Mutations in a minibinder against the bacterial ribosomal silencing factor RsfS

The binding site on RsfS sets exposed aliphatic and aromatic side chains beside acidic residues and a stretch of loop backbone. A binder must cover the nonpolar surface without stranding the polar groups, which give up their water when the interface closes. All structures and binding outcomes below come from computation, not from measurement.

Target sequence: MNFRNLAKECAGLALTKKAKEILILDIRKLTSITDYFVICNGRSNIHVETIAESIVSKLKGKGIRPLHIEGEKQAQWLLIDYVGVIVHVFYEPTRKFYGLEKLWVEGKKVKFQEGKRKKPKRSSKL

Starting binder sequence: SEEREIRKLARAYVRAGVTNLSPEELFEIMLDAYREVRRVRRSERRAVVREAVREIKRKGGVENERLIERQMRLLFRRLVRAQ

Here is the predicted structure of the unmutated complex.
């Protein structure tokens, strides 16, 4: 399993559900907790649930199931453990309160899909 | 090693300012908790971590108990599985 690609896929799925502030951290050099964190926001508890459900449902269709899910009841900090990738879906104020990424500030940010949305280049030969 | 991994997490907590304990004090509490996690039944492991967080809070305060608890549980689960 390529966990870097799985992390990018999770981030892409979150983006398709309009998650905000999507961040992938490579923490392999910092801890044995996991290889990658994917961190993002929903605008409401329902939106957090929708983002998480979309990720779980889509990956299940590919035969990829989470080891563990936490925080489903309150949907303020929903954690999905895919072993080498842990997905954190926060209600936005809850993310600011905990500051999870500040704990792992030395983690390397991983680019995903953002570079592929480049607009067609217009040549200005007027 | 397991001790090195626990020490790395303890340093991350202190660097992030989530407790006023020194890295050494925090490492000792977390290492004791990890050793107890290895001794008890799986159903008791959550309670062991929660008691360790209470000790951290008593000795040096904790701004974000759930943050600390979740990261410890994640790390300890990985370390136990690696045995």
């Amino acid at each position: 399993m390529n966990f870097r690609n799985l992390a990018k896929e999770c981030a892409g799925l979150a983006l398709t559900k309009k998650a905000k502030e999507i961040l992938i951290l490579d923490i392999r050099k910092l801890t044995s907790i996991t290889d990658y964190f994917v961190i993002c926001n929903g605008r409401s508890n329902i939106h957090v649930e929708t983002i998480a459900e979309s990720i779980v449902s889509k990956l299940k269709g590919k035969g990829i199931r989470p080891l563990h899910i936490e925080g489903e009841k309150q949907a303020q900090w929903l954690l999905i453990d895919y072993v080498g990738v842990i997905v954190h879906v926060f209600y936005e104020p809850t993310r600011k309160f905990y500051g999870l990424e500040k704990l792992w500030v030395e983690g390397k940010k991983v680019k995903f899909q953002e570079g592929k949305r480049k607009k067609p280049k217009r040549s200005s030969k007027l | 090693s397991e001790e090195r991994e626990i020490r790395k997490l303890a340093r991350a907590y202190v660097r992030a300012g989530v407790t006023n304990l020194s890295p050494e004090e925090l490492f000792e509490i977390m290492l004791d908790a990890y050793r107890e996690v290895r001794r008890v039944r799986r159903s008791e492991r959550r309670a062991v971590v929660r008691e360790a967080v209470r000790e951290i809070k008593r000795k040096g305060g904790v701004e974000n108990e759930r943050l600390i608890e979740r990261q410890m549980r994640l790390l300890f689960r990985r370390l136990v599985r690696a045995q």

The 83-residue binder meets the target mainly through helices 1 and 4. Helix 1 runs from target S32 to target L103 and W104, while helix 4 crosses the target's strands and reaches its loop at I33. Mutations always refer to the binder, and each mutant is built on and compared with the running best, initially the starting design.

The first mutant, A16→V/R70→N, is predicted to bind more tightly. In helix 1, V16 rests on target L103 as the alanine did, but offers more nonpolar surface. In helix 4, N70 still touches target W77, giving up the arginine's hydrogen bond to that residue's backbone, its salt bridge with target E70 and its contact with target L79. Binder R15 gains a hydrogen bond to the backbone of target L103. The losses at position 70 do not explain the improvement, and neither mutation can be credited alone. Both are carried into the running best.

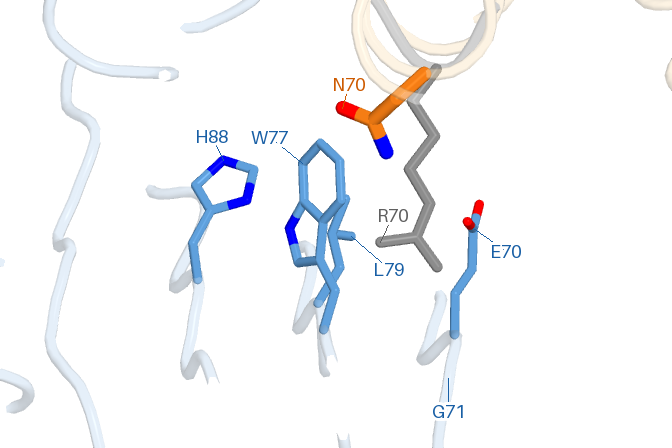
R70→N near target E70, W77 and L79, with the old side chain gray, the new one orange and target residues blue. Dashes in these pictures mark polar contacts in a single prediction; the text follows the consensus of the predictions, so the two can differ.

K8→R/L74→H scores far below the running best, and no reliable binding geometry emerges. K8 only grazed target L30 and T31, whereas L74 sat against target I33, L79 and I86. A polar imidazole on that hydrophobic patch is the likelier problem, since the change at position 8 is peripheral and keeps its charge.

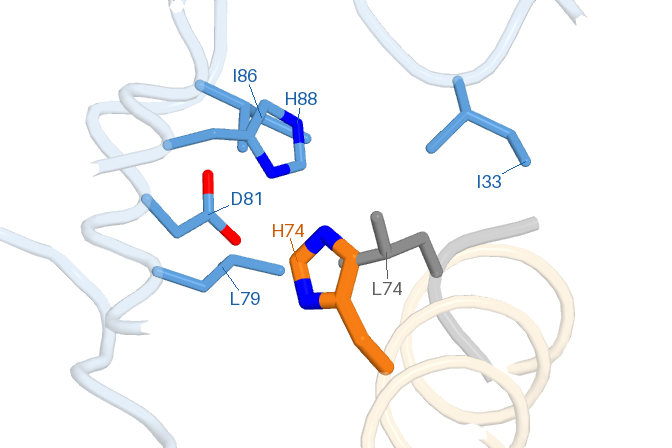
L74→H among target I33, L79, I86 and H88.

Y13→Q/R81→K is expected to hurt. The ring of Y13 lay against target L103 and the long chain of R81 against target L67, but both replacements only brush those partners. Binder Q71 also slips off target I33 and L100. Smaller side chains probably leave these leucines less well covered.

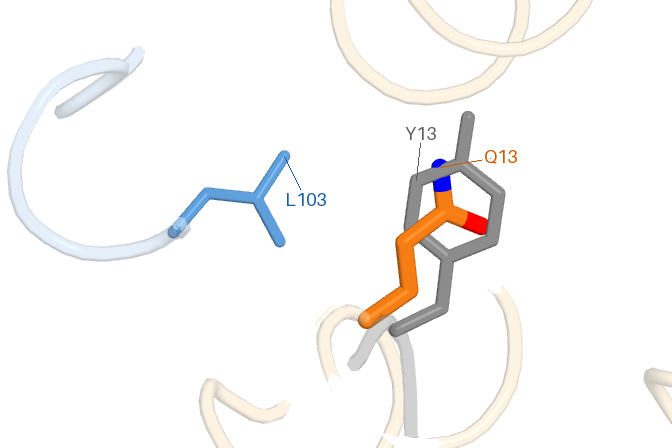
Y13→Q beside target L103.

Q71→L/R77→Y is computed to be strongly unfavorable. Binder Q71 contacted target I33, L100 and L103 while hydrogen-bonding to target W104; leucine touches L100 and W104 but cannot form that bond. Y77 lies against target L67, abandoning the arginine's contact with target H68 and its salt bridges with target E70 and D81. Both mutations remove polar partners, and the added nonpolar contacts apparently do not compensate.

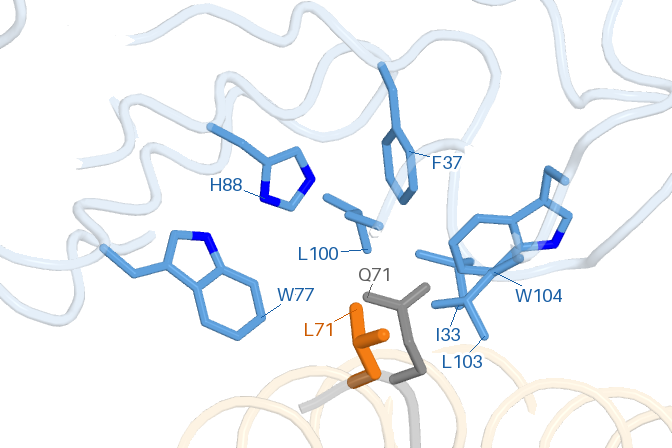
Q71→L with target I33, L100, L103 and W104.

With E5→L/N64→D, predicted binding is much weaker, and the binder cannot be placed with confidence. E5 hydrogen-bonded to both the side chain and backbone of target S32, which leucine's side chain cannot do. Aspartate puts a charge where N64, in a binder loop, lay against target Y98. Either change could be responsible.

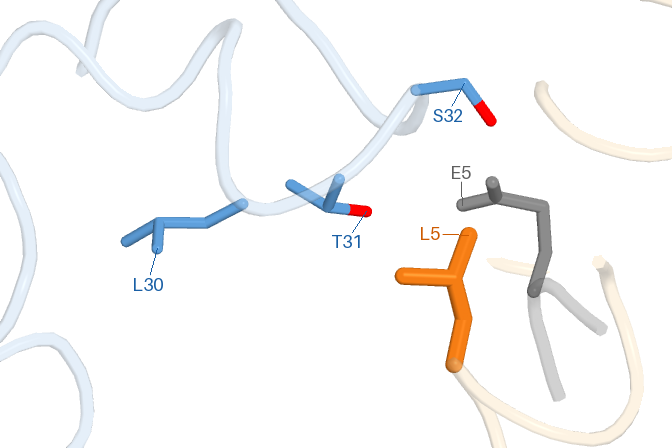
E5→L next to target L30, T31 and S32.

L9→V/R81→L scores well below the running best. The shorter valine no longer reaches target W104 and only skims target L30 and T31, while L81 all but loses target L67. Binder Y13 picks up a contact with W104, but this seems a poor substitute for the leucine's reach.

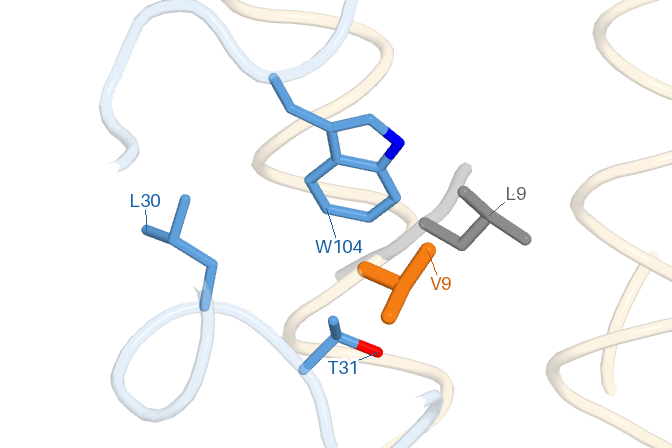
L9→V near target L30, T31 and W104.

The mutant L74→Y/R78→W is expected to hurt severely and yields no trustworthy complex. Binder R78 lay along target S32, I33 and V83, hydrogen-bonded to the backbone of the last two and formed a salt bridge with target D81. Tryptophan cannot reproduce that network, and tyrosine may be too large for the patch that L74 occupied.

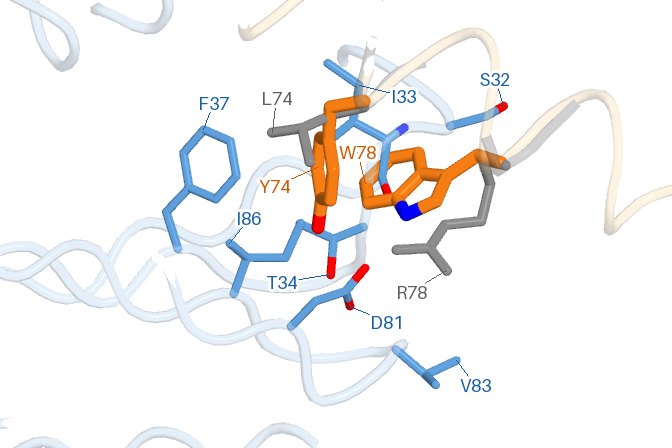
L74→Y/R78→W laid onto the running best's pose, near target I33, D81, V83 and I86.

For N70→V/L74→E, the computed effect is very unfavorable. V70 keeps the asparagine's contact with target W77. E74 still touches target I33 and I86 and gains a hydrogen bond to target H88, but loses target L79, and binder Y13 leaves target L103. The new bond probably cannot repay the cost of removing water from a carboxylate in such nonpolar surroundings.

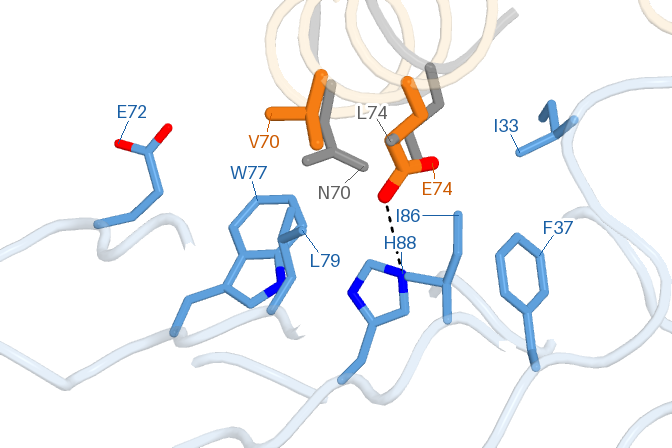
N70→V/L74→E with target I33, W77, L79, I86 and H88.

A12→V/L74→A falls far below the running best in the predictions, with no dependable pose. A12 had only marginal contact with target L103, and what valine does there cannot be judged. Alanine at 74 is presumably too short to cover target I33, L79 and I86. Together with the histidine, tyrosine and glutamate mutants, this suggests that position 74 needs both the size and the hydrophobicity of leucine, although each carried a second mutation.

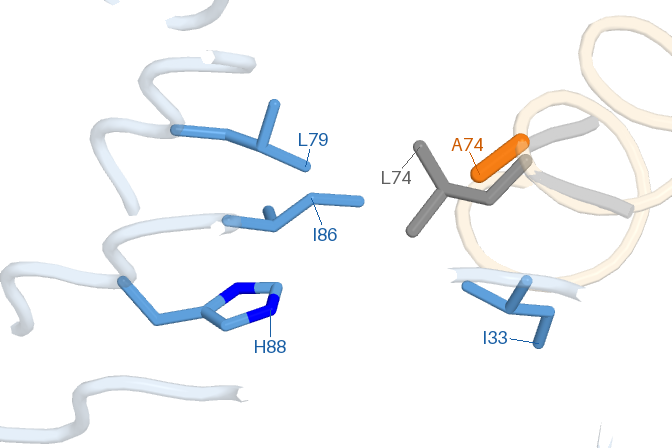
L74→A laid onto the running best's pose, facing target I33, L79 and I86.

N64→F/R66→H leaves predicted binding about the same, and the running best stays. Both new side chains keep their contact with target Y98, while F64 adds target F97 and H66 adds target W77. Binder Q71 loses target I33. This aromatic edge appears to accept rings, but more contacts need not mean a better design.

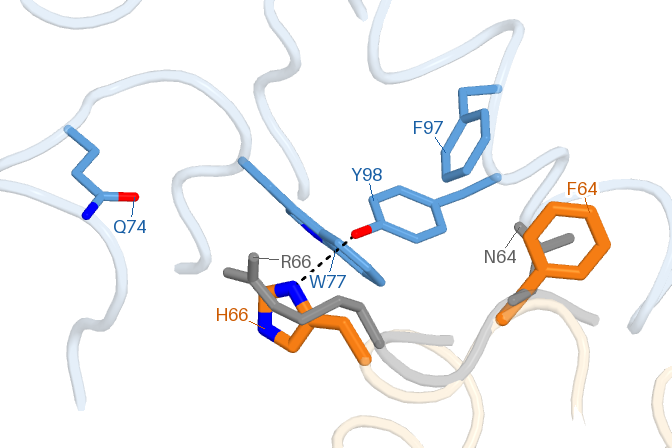
N64→F/R66→H beside target W77, F97 and Y98.

V16→A/Q71→N is predicted to bind more weakly. The restored alanine still touches target L103. N71 keeps the hydrogen bond to target W104 and the contact with L103 but, one methylene shorter, misses target I33 and L100. Glutamine's length may therefore matter alongside its amide, though the smaller residue at 16 could share the blame.

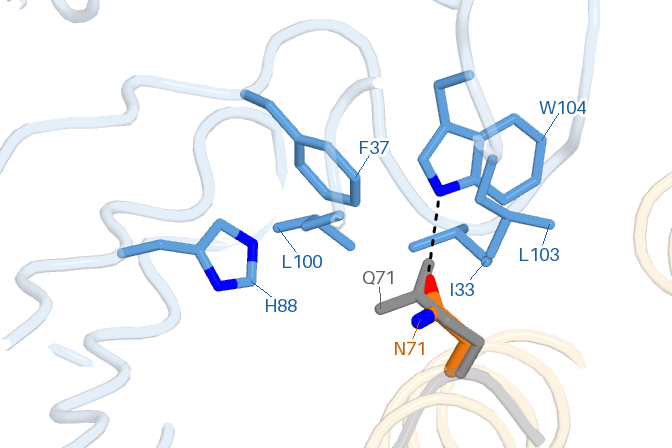
Q71→N among target I33, L100, L103 and W104.

R77→L/R78→L is expected to hurt greatly. L77 retains target H68 and L78 lies against target I33 and I86, but the salt bridges to target E70 and D81 vanish, as do the arginine's hydrogen bonds to the loop backbone. The binder shifts on the target, and binder N64 leaves target Y98. The arginine pair probably helps fix the position of helix 4.

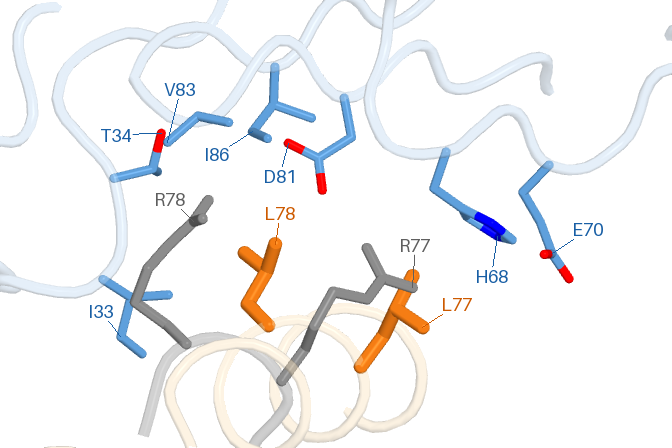
R77→L/R78→L near target I33, H68, E70, D81 and I86.

The prediction for K8→A/L75→A is much weaker binding. A8 loses the lysine's faint contact with target L30 and T31, and A75 keeps target I33 but not S32. Nearby, binder Q71 loses target I33 and binder L74 loses target L79. The direct losses are modest for so large a drop, so L75 may also support its neighbors' packing.

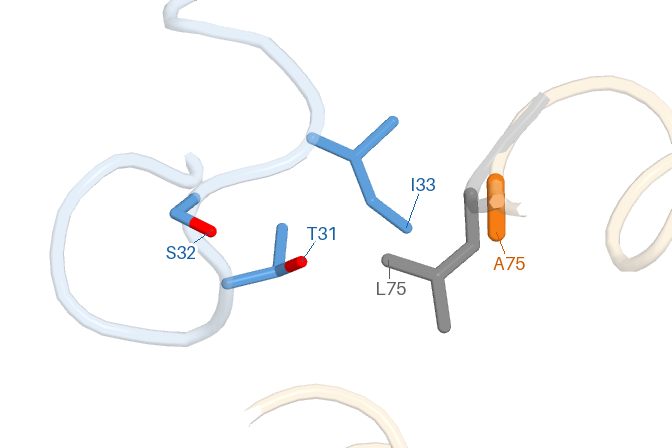
L75→A against target T31, S32 and I33.

E5→F/L67→Y scores far lower than the running best, and its placement on the target is uncertain. Phenylalanine, like leucine earlier, cannot replace the hydrogen bonds from E5 to target S32. Tyrosine may also crowd the space where binder L67 met target L100. The two effects cannot be separated.

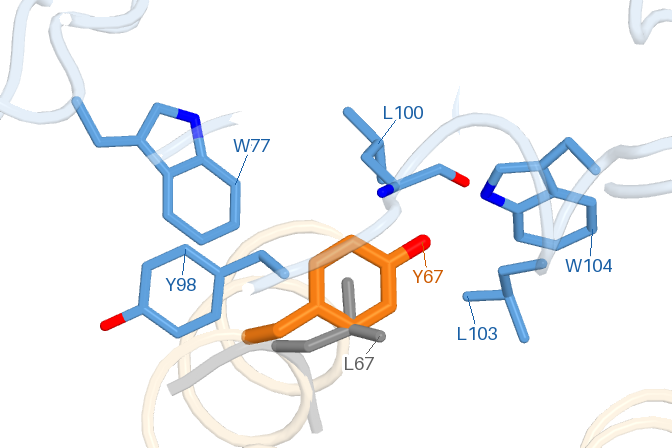
L67→Y laid onto the running best's pose, near target W77, Y98, L100 and L103.

N70→F/Q71→I is computed to be markedly unfavorable. F70 extends from target W77 to target E70 and L79. I71 touches target L100, L103 and W104, but loses target I33 and the hydrogen bond to W104, and binder L9 also leaves that tryptophan. As with leucine at 71, the result suggests that hydrophobic contact does not replace the glutamine's amide, although the bulk of F70 may contribute.

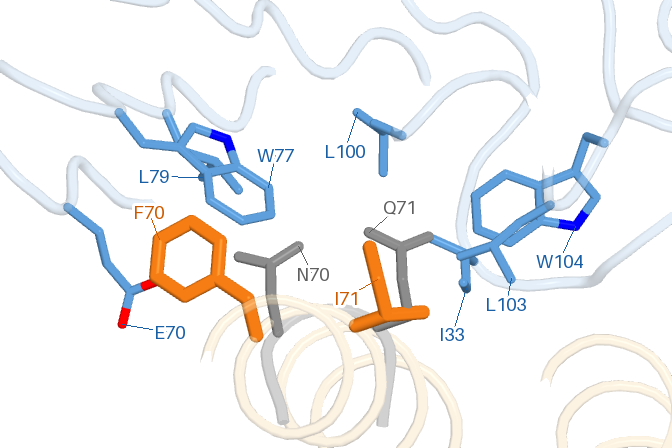
N70→F/Q71→I with target E70, W77, L100, L103 and W104.

R73→G/R78→N is predicted to weaken binding. Glycine removes a salt bridge with target E70 and may loosen helix 4, and binder R77 loses its own bridge to E70. N78 hydrogen-bonds to the backbone of target S32 but lacks the arginine's links to target I33, D81 and V83. Keeping a bond to the loop may be why the decline is milder than in the mutants with leucine or tryptophan at 78.

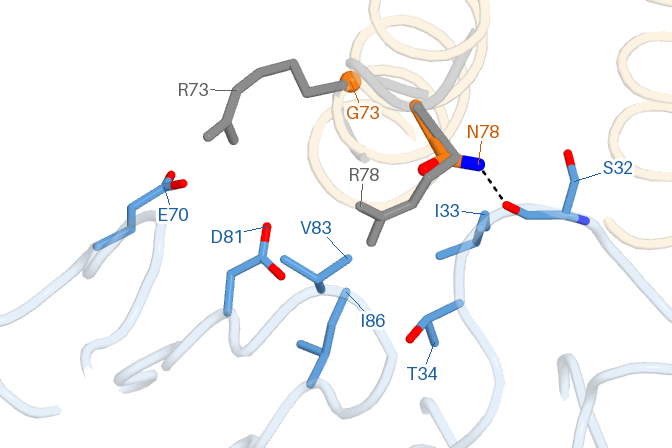
R73→G/R78→N near target S32, I33, E70, D81 and V83.

L9→A/N64→D is expected to hurt substantially. Neither new residue holds a lasting contact, so binder position 9 loses target W104 and position 64 loses target Y98. This fits the earlier mutants with valine at 9 and aspartate at 64, suggesting a need for reach at the former and a neutral side chain at the latter, though neither is tested alone.

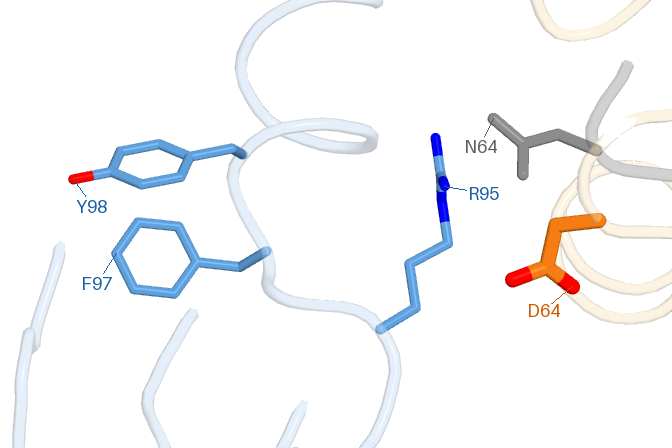
N64→D beside target R95, F97 and Y98.

A12→I/R66→E scores above the running best and replaces it. Where alanine hardly reached target L103, I12 contacts target L30, L103 and W104, plausibly filling a hydrophobic gap. E66 keeps the arginine's contact with target Y98 and adds a hydrogen bond to it. Binder L67 gains target Y98 and L103, and binder R15 trades its backbone hydrogen bond for a salt bridge with target E106. Either mutation, or both, may supply the gain.

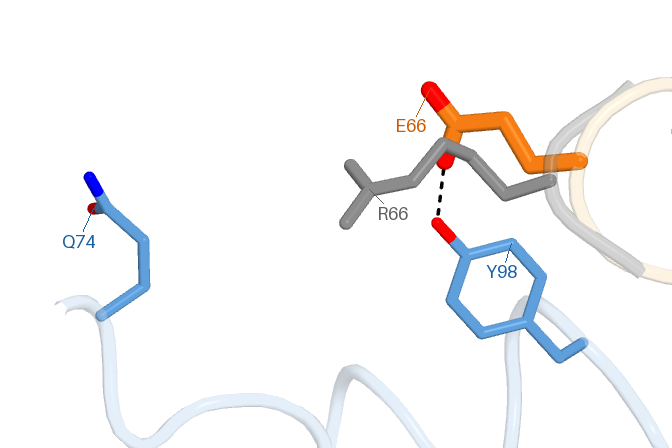
R66→E next to target Q74 and Y98.

The best design overall carries A12→I/A16→V/R66→E/R70→N. It scores far above the starting design, and its interface is predicted with confidence.

Final binder sequence: SEEREIRKLARIYVRVGVTNLSPEELFEIMLDAYREVRRVRRSERRAVVREAVREIKRKGGVENEELIENQMRLLFRRLVRAQ

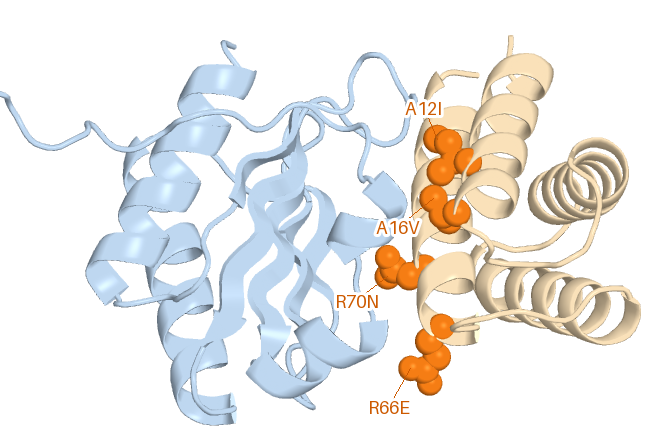
The final complex, with the target pale blue, the binder pale orange and the side chains that differ from the start as orange spheres.

Because the mutations came in pairs, preferences at single positions remain inferences. The predictions favor a hydrophobic center, with leucine at binder position 74 on target I33, L79 and I86, flanked by binder L75 and L67. Binder L9, I12, Y13 and V16 supply the nonpolar bulk that covers target L103 and W104. Glutamine at binder position 71 suits the boundary, reaching target L100 while hydrogen-bonding to W104.

Around that center, the predictions favor matched polar groups: binder E5 and R78 at the target's S32 and I33 loop, binder R73 and R77 at the acidic target E70 and D81, and binder N64 and E66 at target Y98. Positions 64 and 66 also tolerate rings, and asparagine serves at 70. The changes to avoid are shortening the leucines at 9, 74 and 75, placing polar or bulky side chains at 74, putting aspartate at 64, and trading the hydrogen bonds and salt bridges at 5, 71, 77 and 78 for hydrophobic contact.